# A helical minibinder against ribose-5-phosphate isomerase B

The starting design was a 72-residue minibinder that laid two helices against the probable ribose-5-phosphate isomerase B of *Mycoplasma pneumoniae*. All structures and changes in binding described here were computed, not measured.

Target: MQMNHPIYIASDHTGLELKSLVIKHLEQQKLQVIDLGPTELDPLDDYPDYAFLLAQTMQANPNSLGILICGTGVGVCMAANKAKGILAALVVDSKTAALARQHDDANVLCLSSRFVVPEENIKIVDEFLQAQFEGGRHSKRVGKIIAYEREK

Starting design: SREKRIAYYKKQEKKNKKKLRKILRQLLKVKLKSKGKPSKKAKKRMAKLKKKIKKTIRKLNKYWNKLMKAMQ

Backbone model:
Amino acid sequence: MQMNHPIYIASDHTGLELKSLVIKHLEQQKLQVIDLGPTELDPLDDYPDYAFLLAQTMQANPNSLGILICGTGVGVCMAANKAKGILAALVVDSKTAALARQHDDANVLCLSSRFVVPEENIKIVDEFLQAQFEGGRHSKRVGKIIAYEREK
Amino acid sequence: SREKRIAYYKKQEKKNKKKLRKILRQLLKVKLKSKGKPSKKAKKRMAKLKKKIKKTIRKLNKYWNKLMKAMQ
């Protein structure tokens, strides 16, 4: 029986096209992808709100992964990292995509829609999703981040 | 039949995805109205919506797992 890693995805208005491409790409691979929005113009098109919605959904499903998109990726990454249990990584180069999972146990991938071409973003997504946390010495370092979060 | 079960599981997954998005939008609207300081009534509504989110996610995972098993 295969383990299910549901993938939640959201963006601001700058990422709508990239989000569609990522969803199509992942669905072709038979992966469970759930678009949390936006799908149309509404007053909720503000990147922190979608980052918080995604984080909240992932907190209700601890075996899930997330993808967040904005212009630079910086804003959604900052917002997502404020949520308990979220380790968001901004990745702009496929060379480091797997390491975010392998070394840092990142569970949210943040992408730039404006400064990384779609083809590289797709490679980043694939490398991130195919990787697994390596544990070992990395667990102690990630544990410091988690302990600091718990104290707040 | 297998084909009939697969169609049913796909339909249920699609239905619950739509439901999840609707509940999440409702929760976000309550949070935005509250501006970080929710009233007692708003806290109670958010708790109800979070419970519905959990239930909807459980259904999504259930039907996804059934679909993957049936498609094999």

On the binder's first helix, Leu24 and Leu28 covered target Leu53, while Lys17 and Arg21 lay along target residues Val33 to Leu36. On the second, Ile57 met target Ala60 and Asn61, and Trp64 rested on the target loop from Lys30 to Gln32. Each design was made from, and compared with, the best so far, called the reference.

## Leu24 to Trp and Leu27 to Ile

Binder Leu24 had touched target Leu36 and Leu53, and Leu27 had touched target Gln56. Replacing both was predicted to impair binding, and no reliable pose emerged. The bulky indole may not have fitted, although the substitutions were not separated.

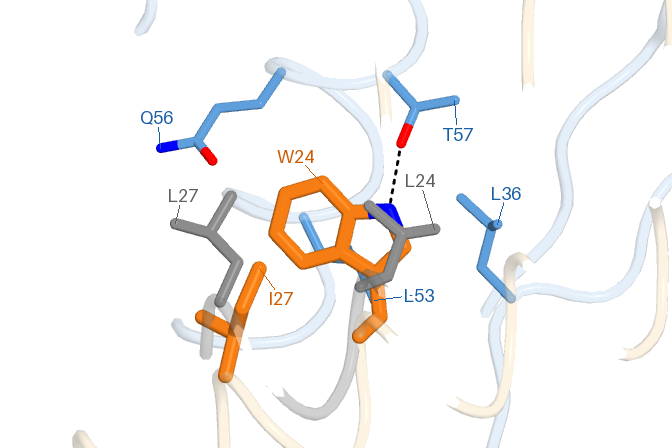
Leu24 to Trp and Leu27 to Ile, with old side chains gray, new ones orange, and target Leu36, Leu53, Gln56 and Thr57 blue. Here and below, any dashes link polar atoms that lie close in one sampled model; some don't hold up in repeat predictions, and the text doesn't count them.

## Arg21 to Lys, Leu28 to Trp and Lys50 to Tyr

In the binder, Arg21 had lain against target Leu36 and Leu28 against target Asp49 and Leu53, while Lys50 had no stable partner. Predicted affinity rose, and this design became the reference.

In a shifted pose, Trp28 added contact with target Tyr50 and a hydrogen bond to the target's Leu36 backbone. Binder Tyr50 reached target Leu53, whereas Lys21 disengaged. The new rings may have buried more nonpolar surface, but neither could be credited alone.

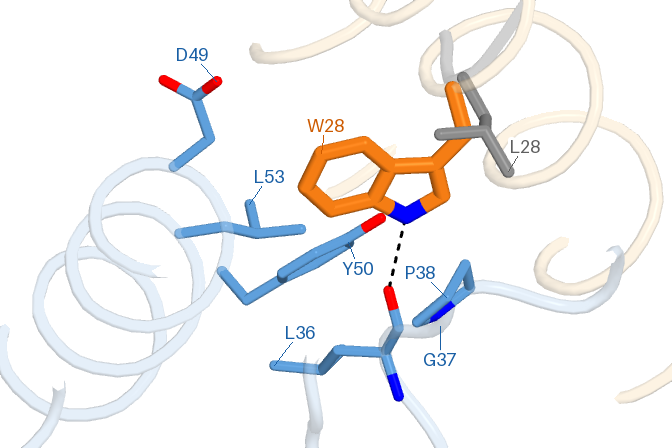
Leu28 to Trp near target Leu36, Asp49, Tyr50 and Leu53, with the old binder overlaid on the new pose.

## Lys35 to Ile

Lys35, in the binder's loop, had made no lasting contact. Predicted affinity was essentially unchanged, and the reference stood. Isoleucine only grazed target Leu44, probably burying too little to matter.

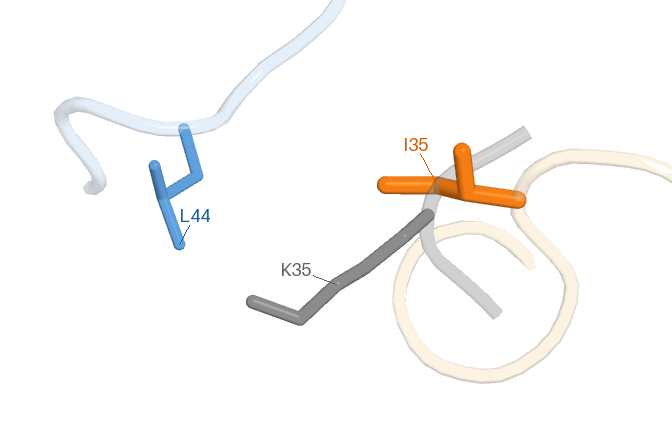
Lys35 to Ile beside target Leu44.

## Lys35 to Gly, Tyr50 to Lys and Met71 to Glu

Of these binder residues, only Tyr50 had engaged the target, at Leu53. The substitutions left predicted affinity about level and were not kept. Lys50 hydrogen-bonded to target Gln56, perhaps offsetting the loss of the ring.

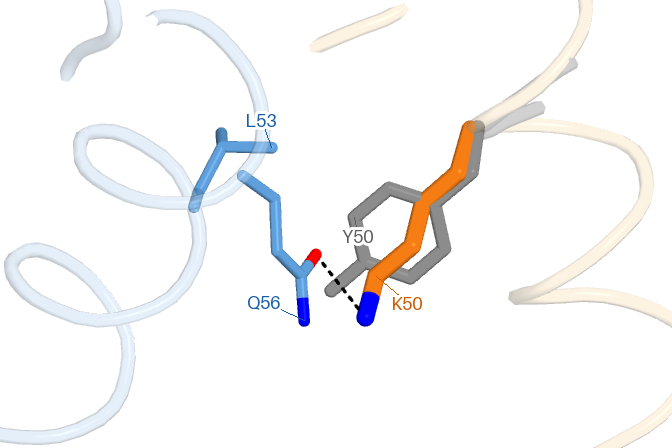
Tyr50 to Lys with target Leu53 and Gln56.

## Lys17 to Glu, Lys21 to Arg and Asn61 to Ser

Binder Lys17 had formed a salt bridge with target Glu27, Lys21 had been free, and Asn61 had hydrogen-bonded to target Gln32. The combination was predicted to improve binding and was carried forward.

The pose moved again. Arg21 bonded to the backbone of target Asp35 and lay along Leu36 and Thr39. Glu17 met target Ile34 and Asp35 despite the like charge, Ser61 bonded to target Asn4, and binder Arg25 gained a salt bridge with target Asp45. Arginine's broad, hydrogen-donating guanidinium group plausibly suited position 21, though its share was not isolated.

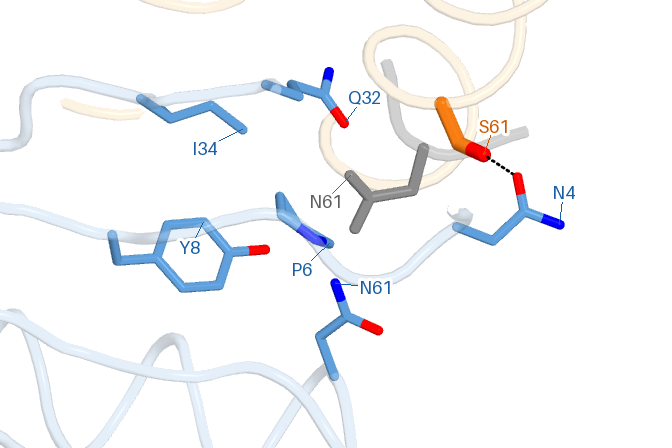
Asn61 to Ser with target residues including Asn4, Pro6 and Gln32.

## Glu17 to His, Ile57 to Phe and Trp64 to Lys

Binder Glu17 had touched target Ile34 and Asp35, Ile57 had met target Ala60 and Asn61, and Trp64 had covered target Gln32. Predicted affinity fell sharply, so the reference stayed. The binder could not be placed with confidence. Enlarging one nonpolar contact and charging another may have unseated the second helix.

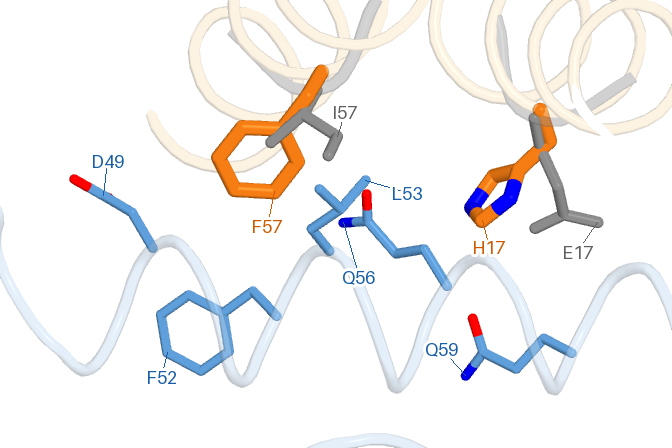
Ile57 to Phe and Glu17 to His with target Phe52, Leu53 and Gln56, the old binder overlaid on the new pose.

## Leu24 to Val and Tyr50 to Phe

Binder Leu24 had sat on target Leu36 and Leu53, and binder Tyr50 on target Ala60. Predicted affinity was much lower, and the pair was dropped. There was no dependable pose to explain the loss. Valine's branching suits helices poorly, but the missing tyrosine hydroxyl could also have mattered.

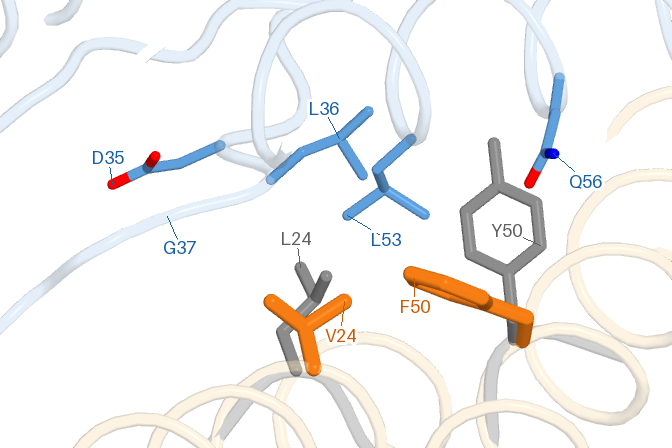
Leu24 to Val and Tyr50 to Phe with target Leu36, Leu53 and Gln56, the old binder overlaid on the new pose.

## Leu24 to Met

The same binder leucine, against target Leu36 and Leu53, was next replaced alone. Methionine was predicted to impair binding severely and was not retained. The pose became uncertain, suggesting that nonpolar character was insufficient here and that shape mattered.

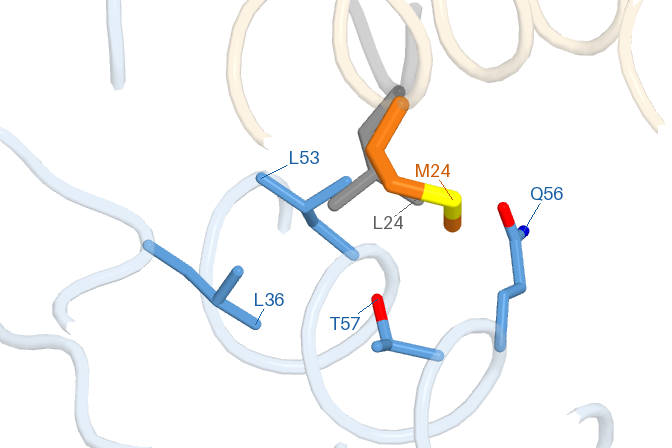
Leu24 to Met among target Leu36, Leu53, Gln56 and Thr57.

## Trp28 to Leu

Binder Trp28 had contacted target Asp49, Phe52 and Leu53, with a hydrogen bond to Asp49. With leucine restored, predicted affinity rose, giving a new reference.

Leu28 kept the same neighbors without the hydrogen bond, and binder Glu17 no longer held its charge close to target Asp35. The smaller side chain may have let the helix settle more comfortably. Tryptophan's earlier benefit, if any, apparently depended on the earlier pose.

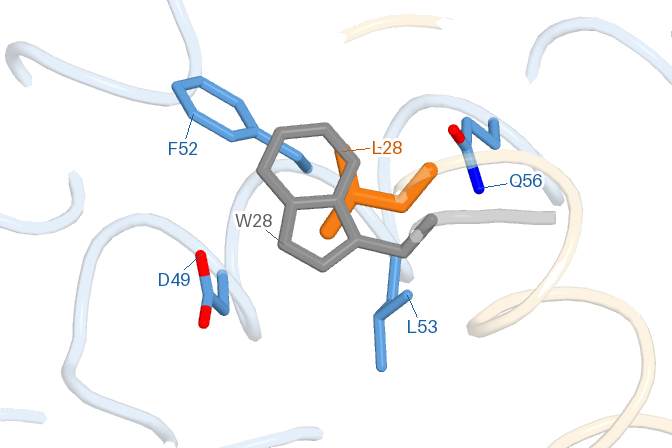
Trp28 to Leu with target Asp49, Phe52, Leu53 and Gln56.

## Leu24 to Ala and Lys43 to Arg

Binder Leu24 now touched target Leu36 and Thr57, with its backbone bonded to Gln56, while Lys43 had no partner. Predicted affinity was higher after the substitutions, and both were kept.

Ala24 preserved the backbone bond and met target Leu53, and binder Leu20 reached target Thr57. Arg43 stayed unengaged, making alanine the likelier cause. Being small and, unlike valine, favorable to helices, it may have allowed a closer fit.

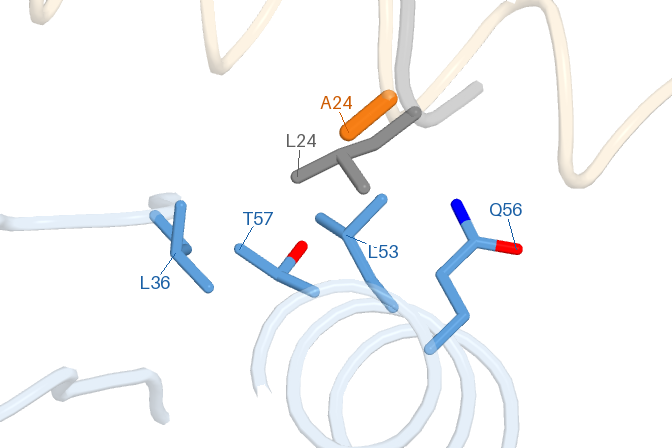
Leu24 to Ala among target Leu36, Leu53, Gln56 and Thr57.

## Glu17 to Asn and Leu28 to Met

Binder Glu17 had lain on target Ile34 and bonded to the Asp35 backbone, while Leu28 had covered target Asp49, Phe52 and Leu53. Predicted affinity fell steeply, and the reference held.

The shorter Asn17 scarcely reached the strand, and Met28 lacked the contact with target Phe52. Either loss could have loosened the first helix.

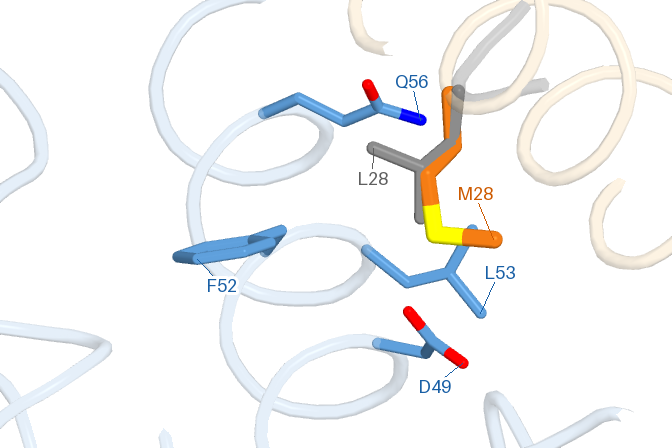
Leu28 to Met with target Asp49, Phe52, Leu53 and Gln56.

## Glu13 to Phe

Binder Glu13 had only brushed target Gln32. Phenylalanine made little difference to predicted affinity and was not adopted. Its ring settled on Gln32, but binder Glu17 lost target Ile34 and Leu60 lost its backbone bond to Gln32, so gains and losses may have canceled.

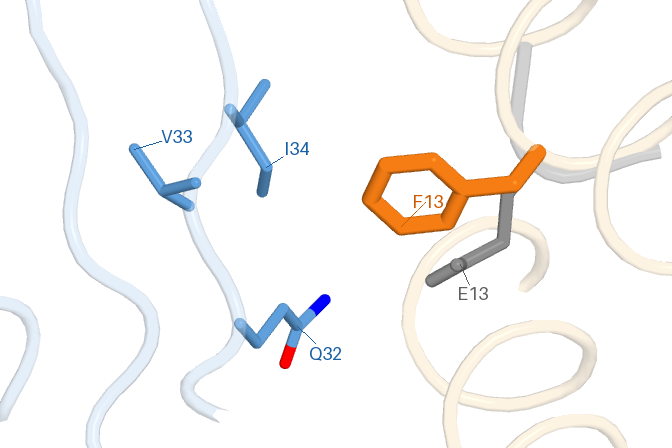
Glu13 to Phe beside target Gln32, Val33 and Ile34.

## Glu17 to Gln and Tyr50 to Glu

Binder Glu17 had engaged target Ile34 and Asp35, and binder Tyr50 had touched target Ala60. Predicted affinity stayed about the same, leaving the reference in place.

Gln17 bonded to the backbone of target Val33 and Asp35, while Glu50 found no stable partner. Reach and hydrogen bonding therefore seemed more important than charge at position 17.

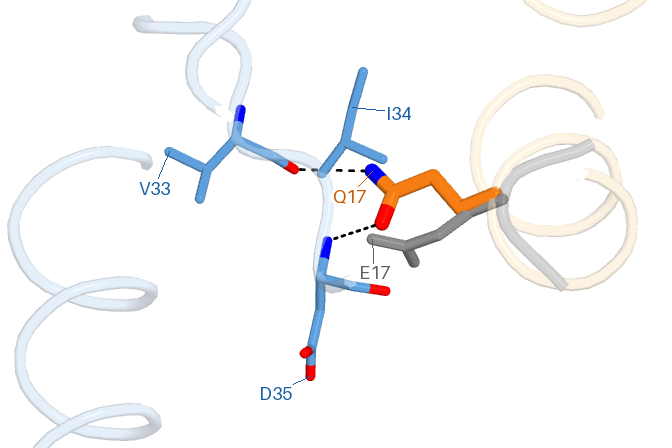
Glu17 to Gln beside target Val33, Ile34 and Asp35.

## Arg21 to Ser and Asn65 to Tyr

Binder Arg21 had spanned target Asp35, Leu36 and Thr39, whereas Asn65 had made no persistent contact. The pair was predicted to impair binding and was discarded.

Ser21 bonded to the backbone of target Leu36 but could not cover the same surface. Since Tyr65 remained unengaged, losing the arginine was the likelier cause.

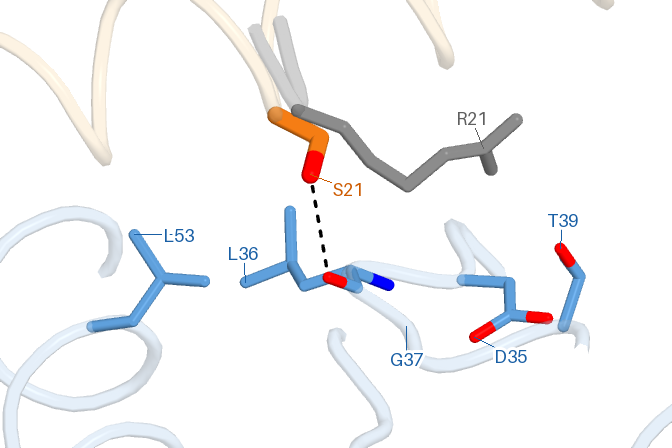
Arg21 to Ser with target residues including Asp35, Leu36 and Thr39.

## The resulting design and what the target favored

The best design was the reference established by Leu24 to Ala and Lys43 to Arg. It also carried Lys17 to Glu, Lys50 to Tyr and Asn61 to Ser. Its interface was confidently modeled, and its predicted affinity was far higher than at the start.

Final design: SREKRIAYYKKQEKKNEKKLRKIARQLLKVKLKSKGKPSKKARKRMAKLYKKIKKTIRKLSKYWNKLMKAMQ

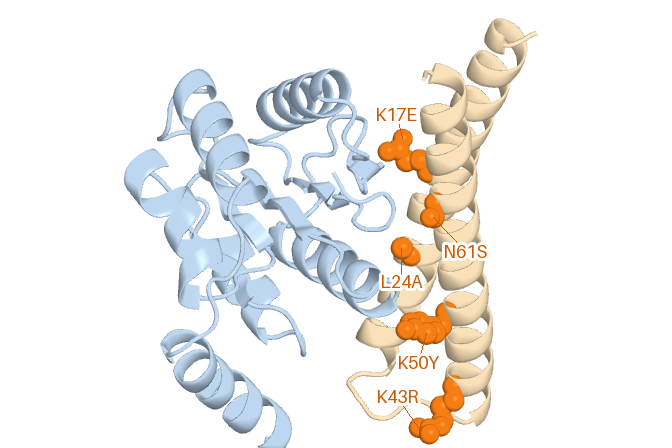
The final complex, with the target pale blue, the binder pale orange and side chains that differ from the start as orange spheres.

The predictions favored a first helix that offered long polar side chains to the target's strand and nonpolar ones to the adjoining patch. Glu or Gln at binder position 17 and Arg at 21 reached the backbone around target Asp35. Binder Leu20, Ala24 and Leu28 covered target Leu36, Phe52 and Leu53, flanked by Arg25 on target Tyr50 and Leu27 on target Gln56. From the second helix, nonpolar Ile57, Leu60 and Trp64 met target Ala60, Ile34 and the Lys30 to Gln32 loop, respectively.

Binder positions 13 and 35 were tolerant, and position 50 accepted Lys or Glu. The clearest thing to avoid was Met at 24. The predictions also disfavored designs with Trp or Val at 24, Asn or His at 17, Ser at 21, Met at 28, Phe at 57 or Lys at 64, although each of these appeared only alongside other substitutions.